Designing a minibinder against a SIR2-like domain-containing protein

The binder covers a patch of helices, loops and a little strand on a SIR2-like domain-containing protein from Bacteroidota. Charged and polar side chains share this surface with aliphatic and aromatic ones.

Target sequence: MKEEKIDISGVDSDLISQEKNQAKKSRILNGKKIAISVSVNEDLDKIGFSEQHLNDISIEIARYIIANDGVALYGGDLRENGFTYYFSELSNQYKKANDKNFKFVNYFVFPNTRRLTRDVKIDFYSKQIEIKEISVPKTVSIIEHKEYNPSKSIEDRYSFCECFKEMRVQMAKDCSARILIGGKTTNYLGYIPGVIEEALYTLKENKPLFLVGGFGGATKKLIKLIKGEDVEELTNNFQYNTDFLIEFKDYIYSKCDYADFNKLKEELLKFNLNKLSELNKLSVEENEILFSSKNIHEIVYLIMKGLRRL

Starting binder, 69 residues: MREETREQVLRIVRGFLRSLAREDGSPGFTDDVIEALAEKMVEAYEADPDLSLEQALRVVDRVYERLRR

Predicted complex (target, then binder):
């Protein structure tokens, strides 16, 4: 009678396979890089929310991404929202074997790169946040000792626009998907509202976009546009309403096609609700819920539902 | 026990060194050199419970500056 009581090689192999399959289920976002843009906007007070509510949502989205072995990508300086501490804590909470990537990547471009001292780099890396610096594009000359004022200087404004465009183009190339919440529709320094520019380049890369519209701002305006509504804030007359901005429009006329809001809308309207649903793997009905929900658990559930299907 | 795993600390030190080497264009900081420095720093970090990760990276920075000159 051979070792009939147990075929140890067969039993061990089956158990190993079952354990690996369970581990694969918990790693559904392994290799996925999710760009998160959550920013304040002029509508928050009107709907009874604060910047802290948006910060809480951003942290909870990041938690679910990290818990499923994803990477969270952020533009700008994470210290401005106080996120570096919380992200350090999240990195320690979800330390899994074979994790070869930083869980958090912060993209920096001029002028924010001026604040990347050696001490800041030490702080970020000690908190397990990778820094990705984006080079100043060739279209821009930065004079180190010259006063920099993108609110009053046409050339400085152009430099700001080109640098942030370069960062957003690179993030769109690097990401697997993007999540947008809020965003200003006025008093921005880029070519167009930042959330709209982030959406534009993500769509140009044919990548999933998750639009959380319940907190207003530029994200809600983009949702309205995609649904075929007129959006006053996405017009030349609305945006180019000061002598400085009119002069800036004339300066960039030959340099940036989508600084004309008519051309921007033409580009955005190549994308519709059916295409959005195809890319982000949520039904039209599921996207409609995501567009209006203010419930953090529902928002995270829907985002993760779409991300799991990628 | 430290909160961070050995693999996390190695990743942190490698990432920091690569960031510095890219910024400065330091050709002497090949992958082999970076790995060797990271392994040494992880050993020191594990051996000294009073050494914070931030302090460890300050030591790495000083060693990097000395070696790149």
């Amino acid at each position: 009678m051979k070792e009939e009581k147990i075929d140890i090689s067969g039993v061990d192999s089956d158990l190993i396979s079952q354990e690996k399959n369970q581990a694969k289920k918990s790693r559904i976002l392994n290799g996925k890089k999710i760009a998160i843009s959550v920013s304040v906007n002029e509508d928050l007070d009107k709907i009874g929310f604060s910047e802290q509510h948006l910060n809480d949502i951003s942290i909870e989205i990041a938690r679910y991404i990290i818990a499923n072995d994803g990477v969270a990508l952020y533009g700008g300086d994470l210290r401005e929202n106080g996120f570096t501490y919380y992200f350090s804590e999240l990195s320690n909470q979800y330390k899994k074997a074979n994790d070869k990537n930083f869980k958090f990547v912060n993209y920096f471009v001029f002028p924010n790169t001026r604040r990347l001292t050696r001490d800041v780099k030490i702080d970020f890396y000690s908190k397990q946040i990778e820094i990705k610096e984006i080079s100043v594009p060739k279209t821009v000359s930065i004079i180190e000792h010259k006063e920099y004022n993108p609110s009053k200087s046409i050339e400085d404004r152009y430099s700001f626009c080109e640098c942030f465009k370069e960062m957003r183009v690179q993030m769109a190339k690097d990401c697997s998907a993007r999540i947008l919440i809020g965003g200003k529709t006025t008093n921005y320094l880029g070519y167009i509202p930042g959330v709209i520019e982030e959406a534009l380049y993500t769509l140009k890369e044919n990548k999933p976009l998750f639009l959380v519209g319940g907190f207003g701002g530029a994200t809600k305006k983009l949702i309205k546009l995609i649904k075929g509504e007129d959006v006053e804030e996405l017009t030349n007359n609305f945006q180019y309403n000061t002598d400085f901005l009119i002069e800036f429009k004339d300066y960039i006329y030959s340099k940036c096609d989508y600084a004309d809001f008519n051309k921007l809308k033409e580009e955005l309207l190549k994308f519709n609700l059916n295409k959005l649903s195809e890319l982000n793997k949520l039904s039209v009905e599921e996207n409609e819920i995501l567009f209006s929900s203010k419930n953090i658990h529902e928002i995270v559930y829907l985002i993760m539902k779409g991300l799991r299907r990628l | 026990m430290r909160e961070e795993t050995r693999e996390q600390v190695l990743r942190i030190v490698r990432g920091f060194l690569r960031s510095l080497a890219r910024e400065d264009g330091s050709p002497g900081f090949t992958d082999d050199v970076i790995e060797a420095l990271a392994e040494k720093m992880v050993e020191a970090y594990e051996a000294d419970p009073d050494l914070s990760l931030e302090q460890a990276l300050r030591v790495v920075d000083r060693v990097y500056e000395r070696l790149r000159r």

One target helix presents Arg118, Lys121, Ile122, Tyr125 and Ser126 to binder helices 1 and 3, while the target loop from Lys95 to Phe102 meets the binder's N-terminal end. Below, residues numbered up to 69 belong to the binder, and higher numbers to the target. Each variant is built on and compared with the template, meaning the best design so far. All structures and binding changes here are computed predictions rather than laboratory observations.

What does R11Q/Y64W do to the starting design?

Prediction: The pair is predicted to be damaging. In helix 1, Gln11 still lies against the target loop but lacks Arg11's hydrogen bonds to Gln128 and the Asp99 backbone. Position 64 in helix 3 only grazes Arg118 with either ring. Binder Thr5 and Gln8 also lose contacts, so a looser N-terminal end may contribute.

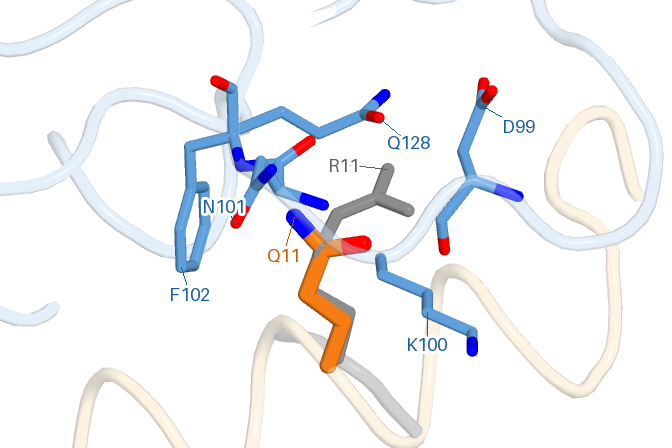
R11Q beside target Asp99, Phe102 and Gln128, with the old side chain gray, the new one orange and target residues blue. Throughout, dashed lines are the polar contacts of just the one model drawn; the text goes by what most predictions agree on, which may be fewer bonds.

How does R11L/V59A compare with the starting design?

Prediction: It is predicted to stabilize the complex and becomes the template. Leu11 gives up the same hydrogen bonds and rests against target Lys100, Asn101 and Phe102, where a nonpolar side chain may suit the aromatic ring and lysine's hydrocarbon stem. Position 59 in helix 3 makes no lasting target contact before or after, though an indirect contribution is possible.

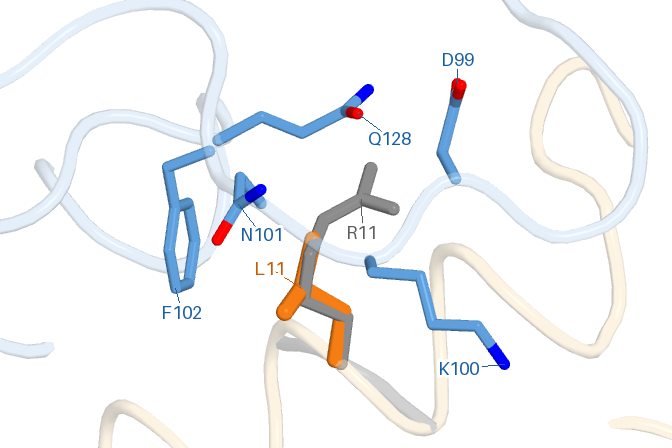
R11L beside target Lys100, Asn101 and Phe102.

What follows from E3S/L20Y?

Prediction: The predicted effect is negative. Ser3, in the N-terminal loop, keeps the backbone hydrogen bond to target Lys95 but loses Glu3's hold on Asn92. In helix 1, Tyr20 hardly reaches Arg118, against which leucine packed. Binder Phe16 also leaves Arg118 and Glu23 loses its salt bridge to Lys121, suggesting that the ring disturbs its neighbors.

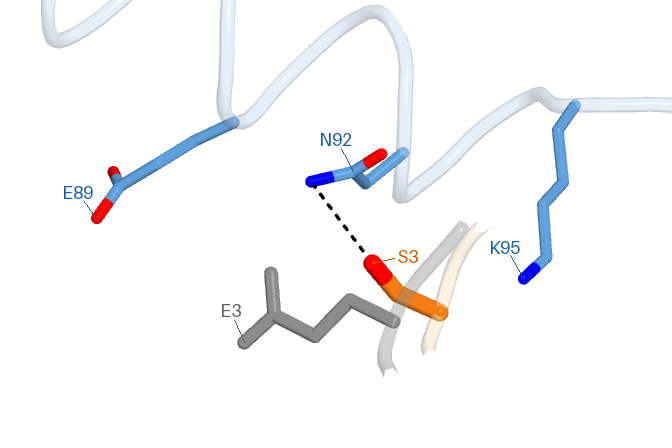
E3S with target Glu89, Asn92 and Lys95.

How does E7K/E54G fare?

Prediction: The swaps are predicted to be tolerated, with no real gain, so the template stays. Position 7 in helix 1 only brushes the target loop, and position 54 in helix 3 only brushes Ile122 and Ser126, both before and after. Such marginal positions probably contribute little directly.

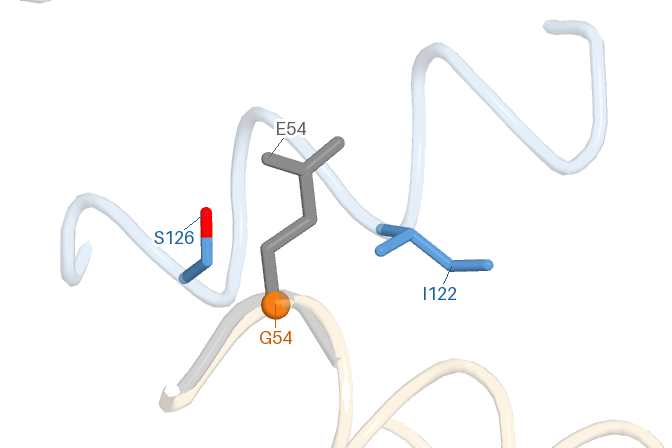
E54G near target Ile122 and Ser126.

What is the effect of L11W/D61W?

Prediction: This variant is predicted to destabilize the complex severely. Trp11 keeps leucine's loop contacts and adds a hydrogen bond to the target's Asp99 backbone. Trp61 in helix 3 still touches Arg118 but cannot form aspartate's salt bridge. The lost charge pair is a plausible cause, as is the bulk of either tryptophan.

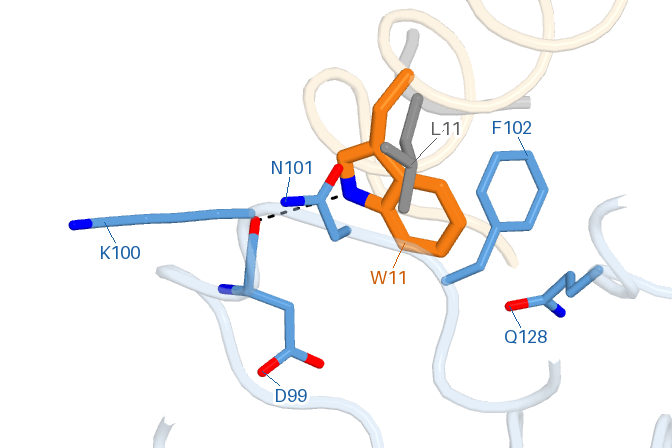
L11W beside target Asp99, Lys100, Asn101 and Phe102.

What happens with E7D/D24R?

Prediction: The change is predicted to be damaging. Asp7, like glutamate, scarcely meets target Asn98. In helix 1, Asp24 formed a salt bridge with Arg118, whereas Arg24 sets a positive charge beside it. Turning attraction into repulsion is the likelier explanation.

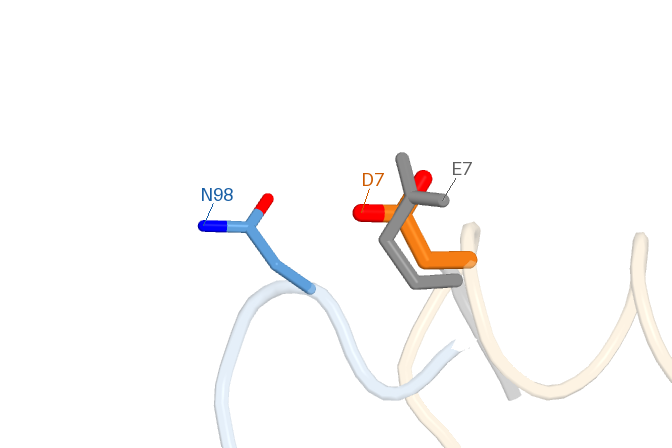
E7D near target Asn98.

How does L20N/E54N compare with the template?

Prediction: Its predicted effect is negative. Asn20 still lies against target Arg118 and Asn54 remains peripheral, but binder Phe16 and Asp61 no longer pack against that arginine. A polar amide may support this cluster less well than leucine does.

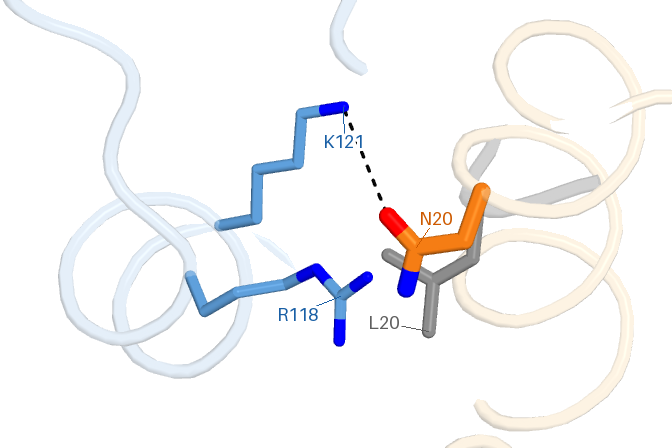
L20N with target Arg118 and Lys121.

What does E3Y/L20V do?

Prediction: The predicted effect is neutral, and neither swap is kept. Tyr3 loses the hydrogen bond to target Asn92 but still leans on it, and removes a negative charge near Glu89, so these changes may cancel. Val20 preserves leucine's contact with Arg118, suggesting that a smaller aliphatic side chain suffices.

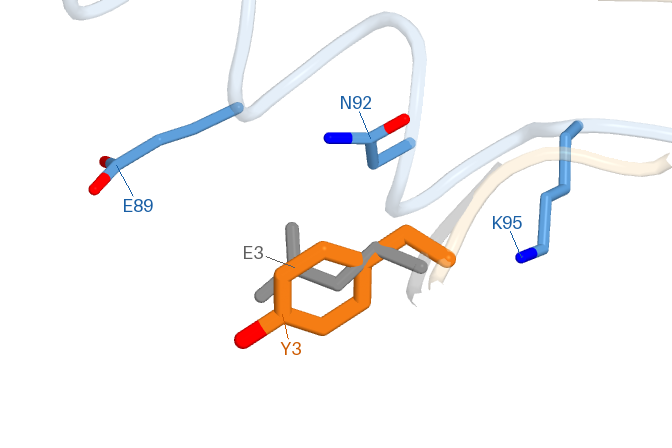
E3Y with target Glu89, Asn92 and Lys95.

What comes of Q8D/R58Y?

Prediction: Together they are predicted to be highly damaging. Asp8 in helix 1 gains a salt bridge to target Lys95 but forfeits glutamine's hydrogen bonds to Gln128 and the Ser91 backbone. Tyr58 in helix 3 stays against Ile122 and trades a salt bridge to Asp119 for a hydrogen bond and packing. Either loss could matter, and the new charge pair evidently does not compensate.

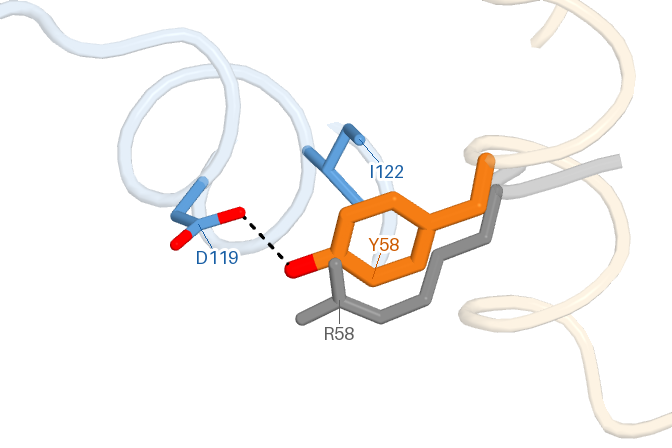
R58Y with target Asp119 and Ile122.

How does the complex respond to E7D/I12K?

Prediction: The pair is predicted to destabilize it. Asp7 stays at the fringe. Lys12 in helix 1 retains isoleucine's contacts with target Tyr125 and Gln128 and adds a hydrogen bond to the Ser126 backbone. Partly burying a charge beside Tyr125 may cost more than that bond returns.

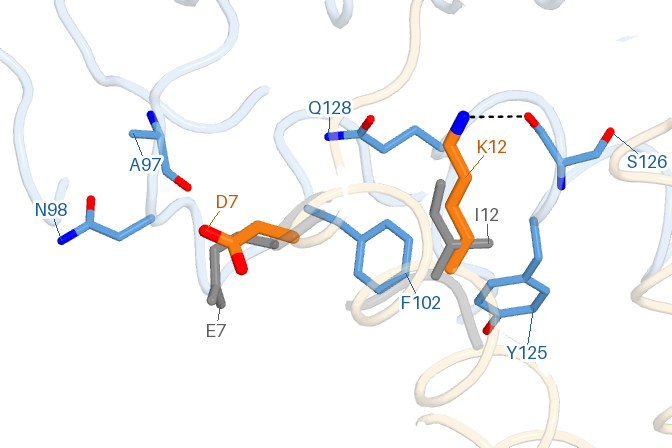
I12K and E7D with target Asn98, Tyr125, Ser126 and Gln128.

What happens with F16A/L57A?

Prediction: A strongly negative effect is predicted. Phe16 in helix 1 spanned target Arg118, Lys121, Ile122 and Tyr125, while Leu57 in helix 3 covered Ile122, Tyr125 and Ser126. Ala16 reaches only Tyr125, and Ala57 only Ser126. This probably hollows out the hydrophobic center of the interface, though each swap's share is unknown.

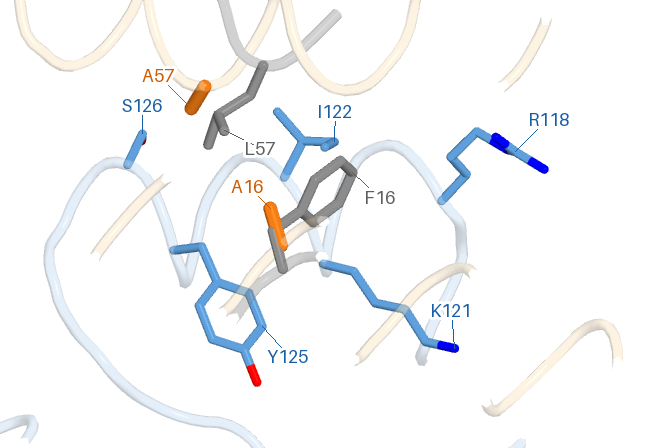
F16A and L57A with target Arg118, Lys121, Ile122, Tyr125 and Ser126.

How does L20Y/E23M fare?

Prediction: It is predicted to destabilize the complex greatly. Tyr20 now lies against target Lys121 as well as Arg118, and Met23 in helix 1 touches Lys121 without glutamate's salt bridge. Binder Phe16 and Asp61 stop packing against Arg118. Crowding there, and Lys121's loss of a polar partner, may outweigh new hydrogen bonds from binder Gly15 and Arg22.

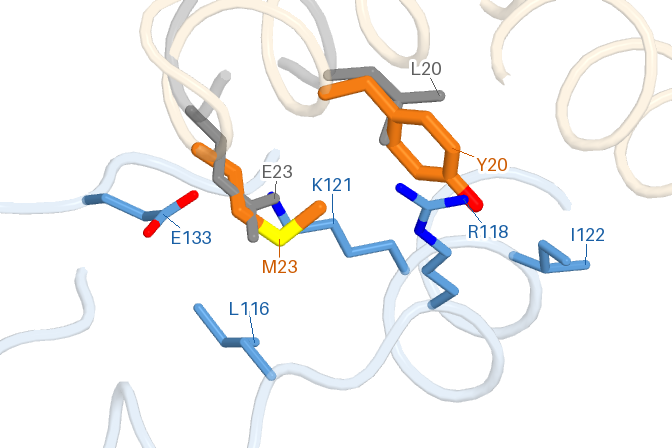
E23M and L20Y with target Arg118, Lys121 and Glu133.

What is the effect of L20I/E54V?

Prediction: The variant is predicted to be advantageous and becomes the template. Ile20 meets target Arg118 as leucine did, and Val54, like glutamate, only skims Ile122 and Ser126. Binder Arg58 even loses its contacts with Asp119 and Ile122, so the contacts do not explain the gain.

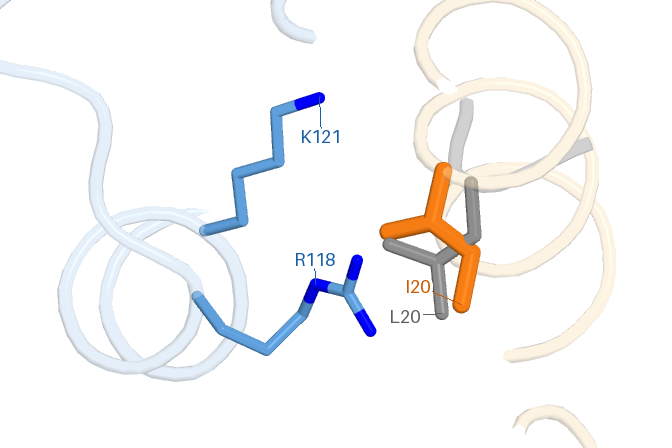
L20I with target Arg118 and Lys121.

What follows from E4L/F16M?

Prediction: These swaps are predicted to be damaging. Position 4 in the N-terminal loop stays marginal. Met16 keeps target Ile122 and Tyr125 but loses Arg118 and Lys121, suggesting that a flexible hydrophobic chain cannot replace the breadth of the ring.

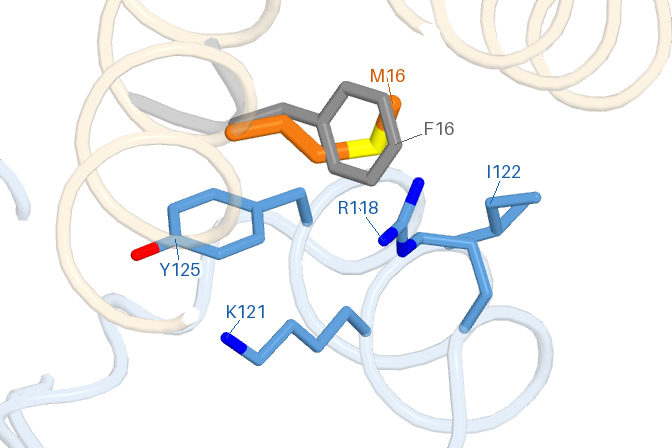
F16M with target Arg118, Lys121, Ile122 and Tyr125.

What does S19N/E23S do?

Prediction: The predicted effect is positive, and both helix 1 swaps enter the template. Asn19 keeps serine's contacts with target Lys121 and Tyr125 and adds hydrogen bonds to Glu133 and the Ile131 backbone. Ser23 replaces the Lys121 salt bridge with hydrogen bonds to Lys121 and Glu133, removing a negative charge near the latter. Neutral polar groups seem to suit these neighboring opposite charges.

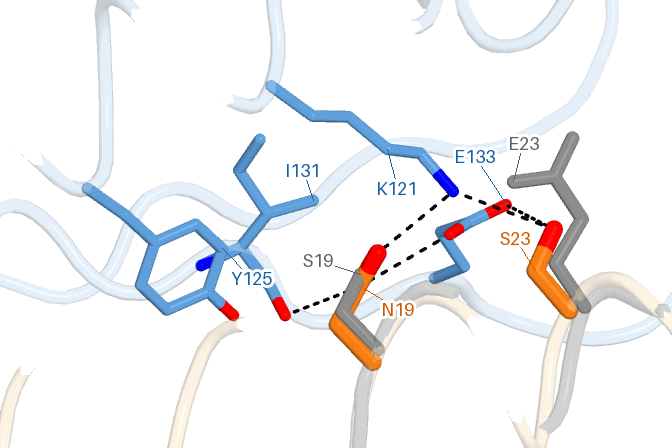
S19N and E23S with target Lys121, Tyr125, Ile131 and Glu133.

How does L11K/E65G compare with the template?

Prediction: It is predicted to be tolerated, without improvement, and is not carried forward. Lys11 keeps leucine's loop packing and gains a salt bridge to target Asp99 and a hydrogen bond to Gln128, but sits near Lys103. Gly65 in helix 3 gives up a salt bridge to Arg118. Gains and losses may balance.

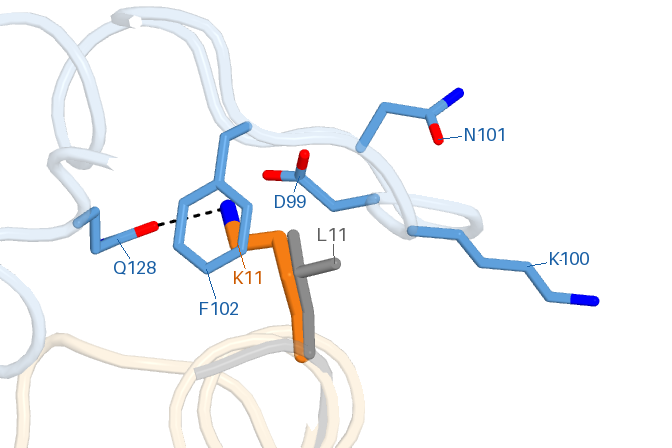
L11K beside target Asp99, Phe102 and Gln128.

What comes of D24A/L57P?

Prediction: The pair is predicted to be severely damaging. Ala24 loses the salt bridge to target Arg118. Pro57 touches the same residues as leucine, but proline lacks a backbone amide hydrogen and may distort helix 3. Both could contribute.

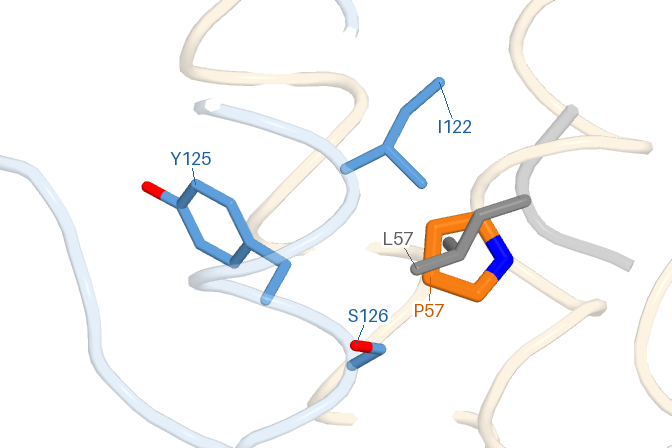
L57P with target Ile122, Tyr125 and Ser126.

The best design overall carries R11L/S19N/L20I/E23S/E54V/V59A. It is predicted to bind far better than the start, and its interface is modelled with confidence.

Final binder: MREETREQVLLIVRGFLRNIARSDGSPGFTDDVIEALAEKMVEAYEADPDLSLVQALRAVDRVYERLRR

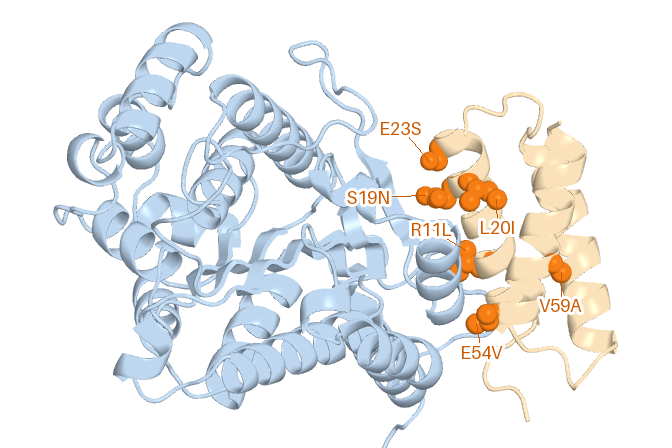
The final complex, with the target pale blue, the binder pale orange and side chains that differ from the start as orange spheres.

Because swaps always come in pairs, lessons about single positions are inferences. The predictions favor a hydrophobic center of binder Ile12, Phe16 and Leu57 over the target helix around Ile122 and Tyr125. Around target Arg118, they favor an aliphatic residue at 20, isoleucine in the best design, and acids at 24 and 61, while Glu65 appears more expendable. Neutral hydrogen-bonding side chains suit the edges: Gln8 toward target Gln128, and Asn19 and Ser23 toward Lys121 and Glu133. Leucine at 11 suits the target loop, and lysine may also serve.

The predictions argue against shrinking the hydrophobic center or placing a charge in it, against tyrosine or asparagine at 20, against proline at 57, and against replacing the acids at 24 and 61 with uncharged or positive side chains.